Researcher: What surface of the target does the binder cover?

Modeller: A mostly helical face, where leucine and phenylalanine side chains lie among polar and acidic ones. The target is a commelinid protein annotated as angiotensin-converting enzyme 2, possibly a single domain, and the binder is an antibody Fv. Every structure and outcome here is computed, and none rests on a binding measurement.

Researcher: The target sequence is: MGESSSASYIRMVQHLIEQCLLFHMSKDECIEALSKHANIKPVITSTVWKELEKENKEFFRAYMKDQEEKALEMEAMERIQKMLAEYAAKDPDNED

The starting antibody is: VH: QVHLVQSGAEVKEPGSSVTVSCKASGGTLFTDGFSWVRQAPGQGLEWMGGILPILEVATSAQRFQGRVTFTADESTTTVYMDLSSLRSDDTAVYYCARLTTGRSGPFGLTLLPKLDSWGQGTLVTVSS VL: EIVMTQSPATLSLSSGERATLSCRASRSIGTAVAWYQQKPGQAPRLLIYDASKLATGFSARFAGSGSGTEFTLTISSLQSEDSAIYYCQQEYVYPPITFGQGTKVEIK

The two are predicted to dock like this:
């Protein structure tokens, strides 16, 4: 049985989301990337993402927990980097 | 059906760089990821990294970070691996392969990354 | 990091015998194992994925099984064209892709 063009399009969107998941991208990163590089409207990506979440609750629970932990680590590292840059910029030739 | 054809064998001097190309045809080429795997003579398979061309993202194995770069050219359907600061233990056959995922049911996610199509390999020999 | 360990290193058998190849994962990975066949001078070919699913183009003589940490590839009636090196690969995490060290199957 052949697929409708709408079903085929949704399957392609799902495939691209699965690739994003494989590369550890957040939902927002996935939405932005598919919009920028594949001309997929954010609402379509968000809708397919929600359907995947409904069918794979345990997978997405673990995935989102991992994403949150990595985001917290990145935020902490960015704060440290900003602090170091601010010290370097304010006292480039620190004497005394 | 995806077909991957790689560039020819190379002989390189230590300290130089090499670029191996992998031209893809057939299938949904730029919606898929690609990996690079090398095999030293008489040795096993070693994953080097990969690229997802349509989204312009790449990753590399930690031991190659700083020496390997993966790129793609959509207009020619070609992916590239650049390895720099070559040394004798980089002598190997370098393979490109399509990275794909599994699925269980209409919306079942299994992700199961695997390499379902491989190029013929490119021998890179780094002279001593 | 997940380590994949294969045994034996070499399996020498007569034509028609049943070959059994083992692959052990360093942690439980469900059914997330692929197997590859590599003949001399050729690129590897995907043979088995998800522990037991046979890839297109391979005989039903090849069967995969196992879950958790222990996985098996079986060749029910070994033929000359099955002489190759077989690699297992964990499909559980990415990056990286991790291979076992290989099992060489040869005909006596």
């Amino acid at each position: 049985m052949g697929e409708s063009s709408s079903a085929s399009y949704i399957r392609m969107v799902q495939h691209l989301i699965e690739q994003c998941l494989l590369f550890h991208m957040s939902k927002d990163e996935c939405i932005e990337a598919l919009s920028k590089h594949a001309n997929i409207k954010p609402v379509i990506t968000s809708t397919v993402w929600k359907e995947l979440e409904k069918e794979n609750k345990e997978f997405f629970r673990a995935y989102m927990k991992d994403q949150e932990e990595k985001a917290l680590e990145m935020e902490a590292m960015e704060r440290i980097q900003k602090m170091l840059a601010e010290y370097a910029a304010k006292d480039p030739d620190n004497e005394d | 059906q995806v077909h991957l054809v790689q560039s020819g064998a190379e002989v390189k001097e230590p300290g130089s760089s090499v670029t191996v190309s992998c031209k893809a045809s057939g299938g949904t080429l730029f919606t898929d990821g690609f990996s690079w795997v090398r095999q030293a003579p008489g040795q096993g398979l070693e994953w080097m990294g990969g690229i997802l061309p349509i989204l312009e993202v790449a990753t590399s194995a930690q031991r190659f970070q700083g020496r390997v770069t993966f790129t793609a050219d959509e207009s020619t359907t070609t992916v590239y691996m650049d390895l720099s600061s070559l040394r004798s233990d980089d002598t190997a056959v370098y393979y490109c392969a399509r990275l794909t995922t599994g699925r269980s049911g209409p919306f079942g996610l299994t992700l199961l990354p695997k390499l379902d199509s491989w190029g013929q390999g490119t021998l890179v020999t780094v002279s001593s | 990091e997940i380590v994949m360990t294969q045994s034996p290193a070499t399996l020498s058998l007569s034509s028609g015998e049943r070959a059994t190849l083992s692959c052990r994962a360093s942690r439980s990975i469900g059914t997330a194992v692929a197997w590859y066949q590599q003949k001399p001078g050729q690129a590897p070919r995907l043979l088995i994925y998800d522990a037991s699913k046979l890839a297109t183009g391979f005989s039903a003589r090849f069967a995969g099984s196992g879950s958790g940490t222990e996985f098996t590839l079986t060749i029910s009636s070994l033929q000359s064209e099955d002489s190759a090196i077989y690699y297992c690969q964990q499909e559980y995490v990415y990056p990286p892709i991790t291979f076992g060290q290989g099992t060489k199957v040869e005909i006596k």

H: and L: mark the heavy and light chains, and unprefixed residues are the target's. Numbering is sequential along each chain.

Modeller: Each candidate is built on and compared with the parent sequence, the best design so far.

Researcher: What happens with H:Leu52Tyr, H:Phe107His, H:Leu111Phe and L:Tyr94Met?

Modeller: That candidate ranks lower. In CDR-H3, H:Phe107 lies against Glu51, Leu52 and Glu55, with a backbone hydrogen bond to Asn56, whereas histidine only grazes Glu55. L:Met94 loses a backbone bond to His24. The other mutated residues keep their partners, so these losses may explain the drop.

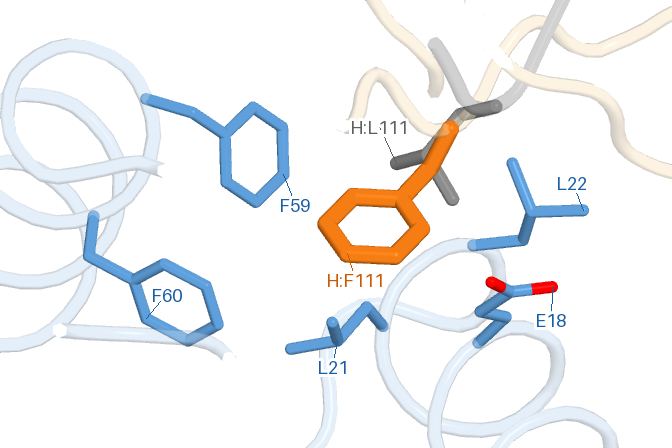
H:Leu111Phe near Glu18, Leu21 and Phe59, with the old side chain gray, the new one orange and target residues blue. Only one of the repeated predictions is pictured each time, with dashes for its possible hydrogen bonds; a bond that most other predictions lack is treated as absent in the text.

Researcher: And H:Thr31Tyr, H:Leu52His, H:Leu55Ser and H:Leu99Asp?

Modeller: It is a far poorer predicted binder, with no reliable placement on the target. In the parent sequence, H:Leu52 and H:Leu55 of CDR-H2 cover Phe23, Met25 and Leu34 between them, and H:Leu99 meets Leu22. Polar replacements plausibly suit this greasy patch badly.

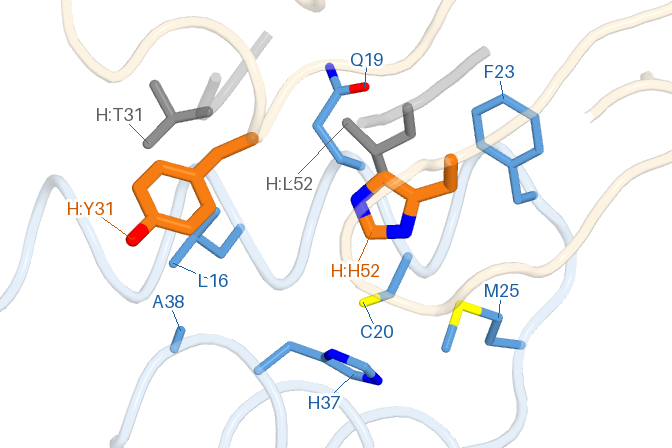
H:Thr31Tyr and H:Leu52His with Leu16, Gln19 and Phe23.

Researcher: What about H:Gly33Leu, H:Leu52Glu, H:Leu55Arg and H:Leu99Glu?

Modeller: This comes out far behind in the prediction. The same leucines become charged, and burying charge is generally costly. That remains an inference, because the complex is too uncertain to show new contacts.

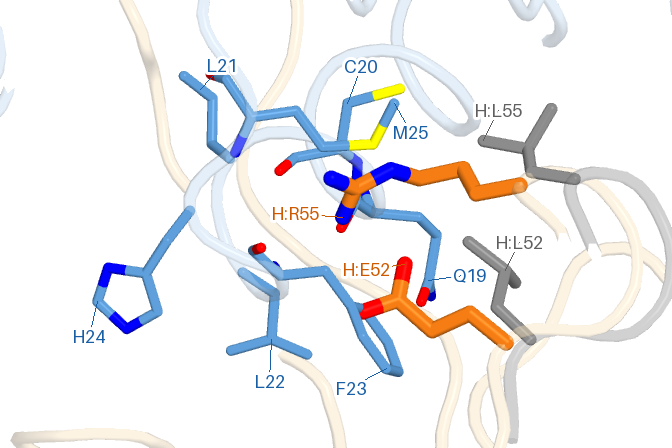
H:Leu55Arg and H:Leu52Glu, laid onto the parent sequence's pose, near Gln19, Phe23 and Met25.

Researcher: How do H:Leu111Pro, H:Pro113Val and L:Val93Ile fare?

Modeller: The candidate is predicted to bind more tightly and becomes the parent sequence. In CDR-H3, H:Pro111 keeps Phe59 but gives up Glu18 and Leu21, while H:Val113 still meets Leu22. L:Ile93, like the valine, makes no lasting contact. Elsewhere, H:Gly33 gains a backbone bond to Gln19 and H:Val57 reaches Met25, though H:Leu99 and H:Leu109 lose packing. Proline restricts the backbone, so relocating it may reshape the loop favorably.

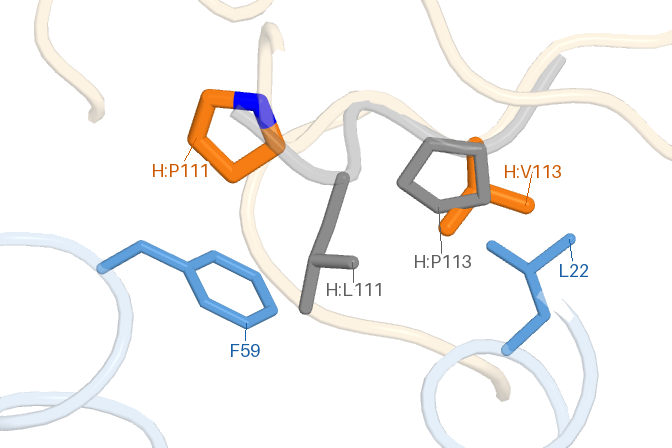
H:Leu111Pro and H:Pro113Val beside Leu22 and Phe59, with the old binder laid onto the new pose.

Researcher: And H:Leu52Met, H:Val113Gln, L:Tyr94Glu and L:Pro95Leu?

Modeller: Predicted binding is weaker. In CDR-L3, L:Tyr94 rests against His24 and hydrogen-bonds to Asp66. Glutamate holds neither, perhaps because Asp66 repels it. The heavy-chain replacements keep their partners, and H:Met52 adds Cys20.

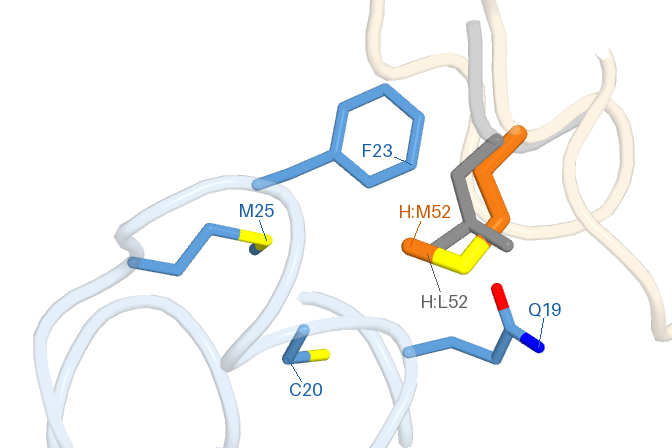
H:Leu52Met among Gln19, Cys20, Phe23 and Met25.

Researcher: What comes of H:Phe34Ile, L:Ala55Glu, L:Tyr94Leu and L:Pro95Ser?

Modeller: They come out ahead in the prediction, and all are carried into the parent sequence. L:Leu94 trades the tyrosine's His24 contact and Asp66 hydrogen bond for a seat against Ala62, Tyr63 and Asp66. Alongside, L:Ile93 reaches Leu21, H:Leu109 regains Phe59 and H:Arg103 settles against Glu18. Leucine may fit that helix better, but the other mutations, which make no stable contact, could help indirectly.

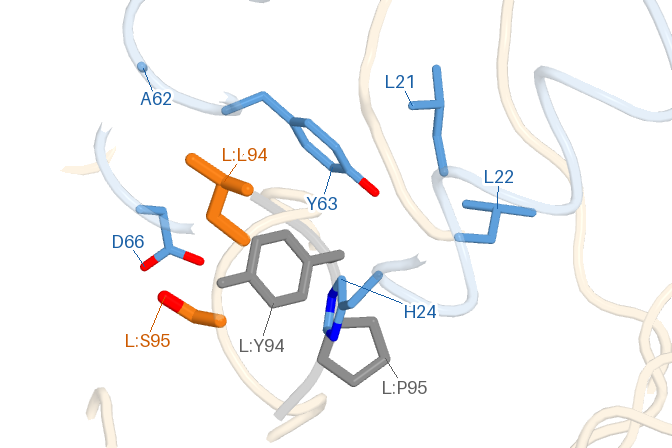
L:Tyr94Leu and L:Pro95Ser with His24, Ala62, Tyr63 and Asp66.

Researcher: How about H:Leu52Tyr, H:Arg103Ile, H:Pro111Ile and L:Ile93Phe?

Modeller: The candidate ranks far lower. Uncharged H:Ile103 cannot keep the arginine's salt bridge to Glu18, and L:Phe93 leaves Leu21 and Leu22 for Tyr63. H:Tyr52 keeps its partners and H:Ile111 adds Glu18 and Leu22, evidently without compensating.

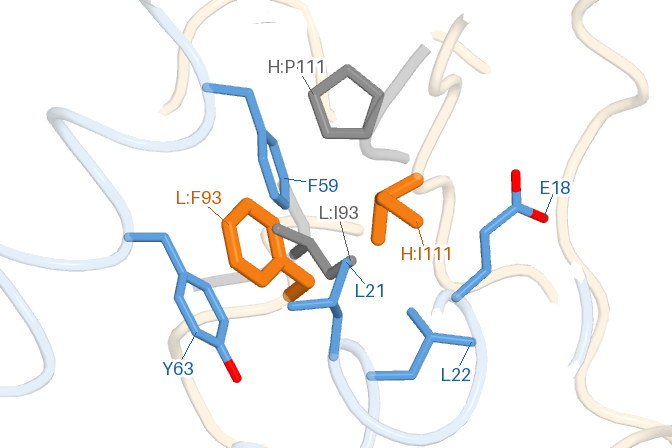
L:Ile93Phe and H:Pro111Ile near Glu18, Leu22, Phe59 and Tyr63.

Researcher: And H:Ile51Val, H:Ile54Glu and H:Phe107Asn?

Modeller: That is a poorer predicted binder. H:Phe107 by now spans Ile10, Gln14, Glu51, Leu52 and Glu55, while asparagine offers just a hydrogen bond to the Glu55 backbone. The mutated CDR-H2 positions only skim the target before and after, making the missing ring the likelier cause.

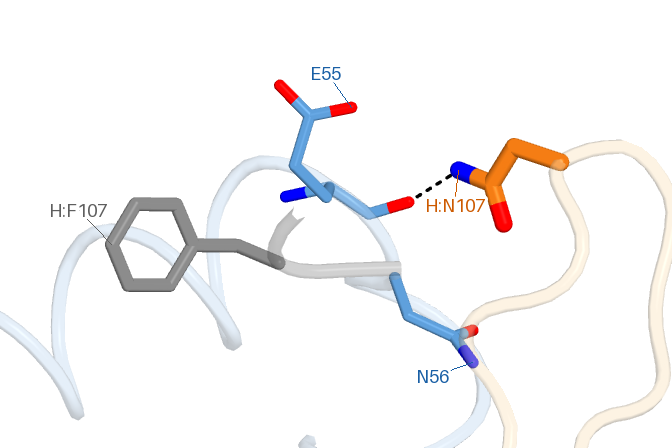
H:Phe107Asn beside Glu55 and Asn56, with the old binder laid onto the new pose.

Researcher: What do H:Asp32Thr, H:Leu52Tyr and H:Pro111Tyr give?

Modeller: A candidate predicted to bind far more weakly. It replaces the CDR-H1 aspartate that hydrogen-bonds to His15 and adds bulk at positions facing Phe23 and Phe59. No dependable binding arrangement emerges, so contacts cannot single out a cause.

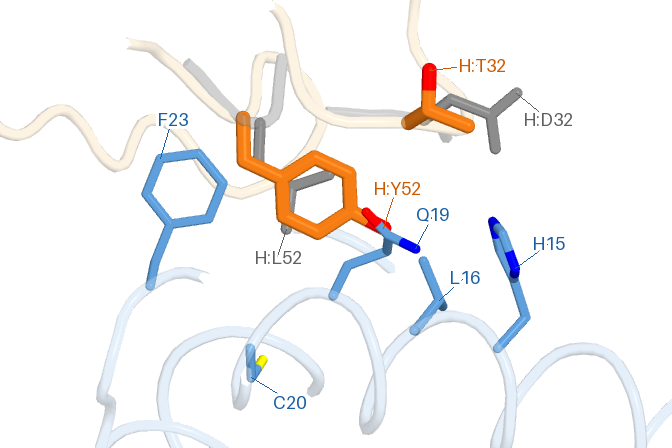
H:Leu52Tyr and H:Asp32Thr with His15, Gln19 and Phe23.

Researcher: And H:Leu52Pro, H:Ile54Asn, H:Gly108Val and H:Pro111Trp?

Modeller: The prediction puts this far behind. H:Pro52 keeps Phe23 but loses Gln19, H:Leu55 loses its backbone bond to His37, and H:Val57 leaves Phe23, suggesting that proline distorts CDR-H2. H:Trp111 gains no partner beyond Phe59, and the other mutated positions stay peripheral.

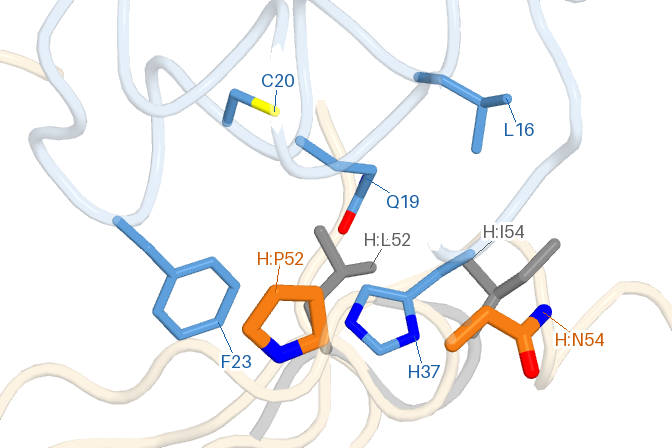
H:Leu52Pro and H:Ile54Asn near Gln19, Phe23 and His37.

Researcher: How do H:Ile54Arg, H:Phe107His, L:Ile93Leu and L:Leu94Trp compare?

Modeller: They rank lower. L:Trp94 spreads onto His24 and Phe59, but H:His107 loses the phenylalanine's hold on the target, and L:Leu93 drops Leu22 and the backbone bond to His24. The tryptophan's wider reach apparently does not offset this.

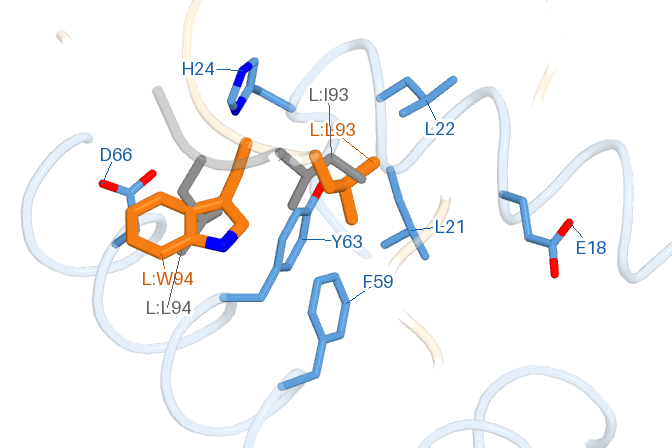
L:Leu94Trp and L:Ile93Leu with Leu21, His24, Phe59 and Tyr63.

Researcher: What about H:Ile54Thr, H:Thr100Ser, H:Phe107Ser and H:Pro111Glu?

Modeller: This candidate is predicted to bind more weakly. Serine is probably too small to fill the ring's place and merely brushes Glu55 and Asn56. Neighboring H:Pro106 loses its backbone bond to Gln14, while H:Glu111 still meets Phe59.

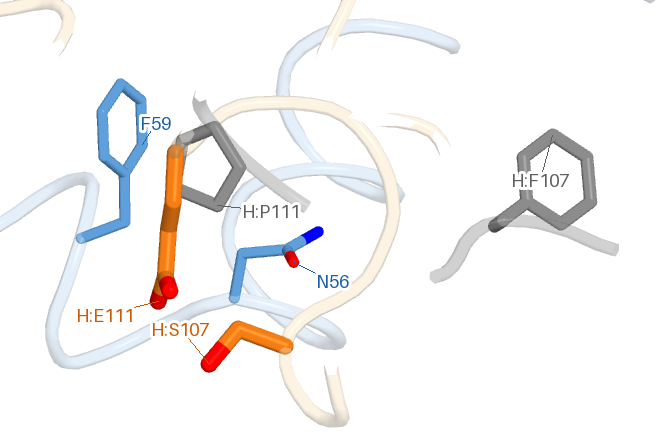
H:Phe107Ser and H:Pro111Glu near Asn56 and Phe59, with the old binder laid onto the new pose.

Researcher: And H:Gly33Phe, H:Arg103Lys, H:Leu109Val and L:Leu94Val?

Modeller: The result is a far poorer predicted binder. H:Val109 gives up Glu18, Phe59 and the backbone bond to Asn56, and L:Val94 largely withdraws from the Tyr63 helix, so valine may be too short at both sites. H:Lys103 preserves the salt bridge, and H:Phe33 adds Leu22 and Phe23, though it may crowd H:Leu99 off Phe23.

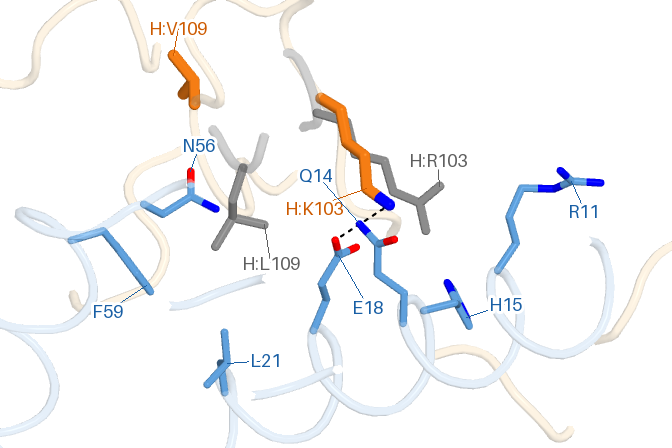
H:Leu109Val and H:Arg103Lys with Glu18, Asn56 and Phe59.

Researcher: What happens with H:Leu52Glu, H:Leu109Asp, H:Leu112Tyr and L:Leu94Ala?

Modeller: They come out far behind in the prediction. H:Asp109 loses the leucine's contacts, plausibly because a short acid is ill suited beside Glu18 and Phe59, and L:Ala94 only grazes its helix. H:Glu52 retains Gln19 and Phe23, but nearby H:Leu55 loses Ala33 and its His37 bond.

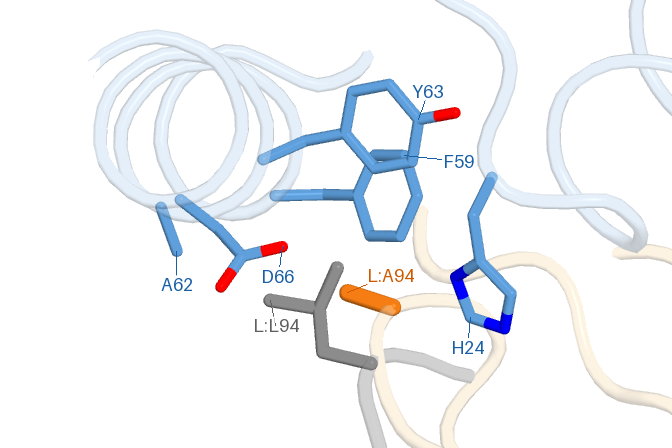
L:Leu94Ala near Ala62, Tyr63 and Asp66.

Researcher: And H:Gly33Asp, H:Leu52Ile, H:Leu109Phe and L:Leu94Tyr?

Modeller: The candidate ranks lower, which the contacts do not clearly explain. The mutated residues keep most partners, H:Phe109 adds Leu21, and L:Tyr94 exchanges Asp66 for Phe59. Packing lost elsewhere, against Ala33, Phe23 and Glu18, may matter.

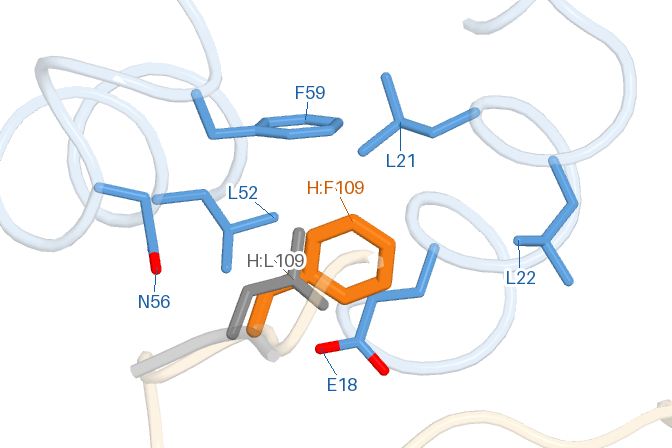
H:Leu109Phe among Glu18, Leu21, Asn56 and Phe59.

Researcher: How do H:Thr31Leu, H:Leu55Phe, H:Leu99Ala and H:Phe107Tyr fare?

Modeller: They come out about level in the prediction, so the parent sequence stays. H:Tyr107 preserves the ring's contacts except Ile10, and H:Phe55 extends onto Leu16 and Cys20. H:Leu31 and H:Ala99 keep their backbone bonds to His15 and Gln19, which need no particular side chain, although the alanine loses Phe23.

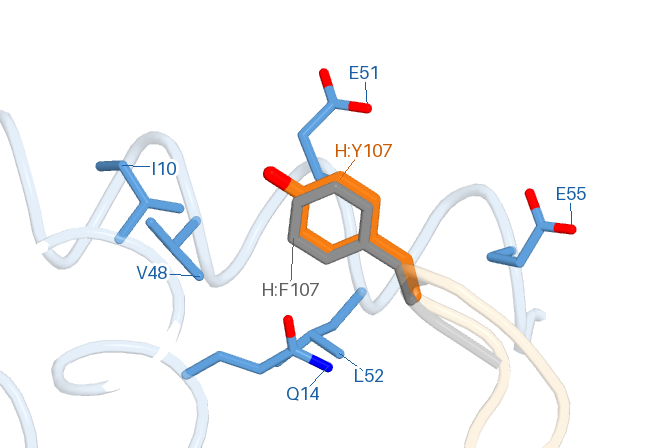
H:Phe107Tyr with Gln14, Glu51, Leu52 and Glu55.

Researcher: And H:Glu56Lys, H:Val57Phe and H:Gly108Asn?

Modeller: Predicted binding is essentially unchanged, and the mutations are not kept. H:Lys56 still meets His37 despite the reversed charge, H:Phe57 still covers Phe23 and Met25, and H:Asn108 stays marginal. H:Arg103 loses its salt bridge, perhaps offset by a new hydrogen bond from H:Ser104 to Glu18.

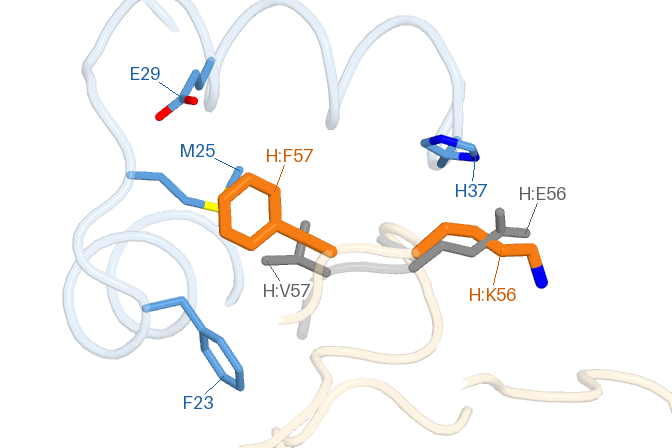
H:Val57Phe and H:Glu56Lys beside Phe23, Met25 and His37.

Researcher: Which design is best overall?

Modeller: The one combining H:Leu111Pro, H:Pro113Val and L:Val93Ile with H:Phe34Ile, L:Ala55Glu, L:Tyr94Leu and L:Pro95Ser. It ranks far higher than the start, with moderate confidence in its predicted interface.

Its sequence is: VH: QVHLVQSGAEVKEPGSSVTVSCKASGGTLFTDGISWVRQAPGQGLEWMGGILPILEVATSAQRFQGRVTFTADESTTTVYMDLSSLRSDDTAVYYCARLTTGRSGPFGLTPLVKLDSWGQGTLVTVSS VL: EIVMTQSPATLSLSSGERATLSCRASRSIGTAVAWYQQKPGQAPRLLIYDASKLETGFSARFAGSGSGTEFTLTISSLQSEDSAIYYCQQEYILSPITFGQGTKVEIK

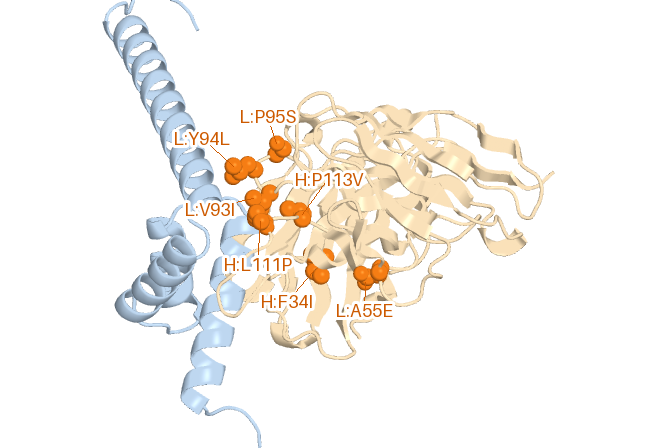
The whole final complex, with the target pale blue, the binder pale orange and side chains that differ from the start as orange spheres.

Researcher: So what does this target want from a binder?

Modeller: Mutations always come in groups here, so each preference is inferred. The predictions favor nonpolar cover: H:Leu52 and H:Val57 over Phe23, leucine or phenylalanine at H:55 against Ala33 and Leu34, and phenylalanine or tyrosine at H:107 against Leu52. Around Leu22 and Phe59 they favor H:Leu109, H:Pro111, H:Val113 and L:Ile93, with L:Leu94 beside Tyr63. Polar links complete the interface, from H:Asp32 to His15, the H:Gly33 backbone to Gln19, H:Arg103 to Glu18 and the CDR-H3 backbone to Asn56.

The predictions disfavor histidine or small polar residues at H:107, shorter side chains at H:109 and L:94, serine or arginine at H:55, and acids at H:99. Every candidate replacing H:Gly33, H:Leu52 or H:Pro111 also ranks lower, even when the replacement keeps its contacts, so the predictions favor leaving those residues in place.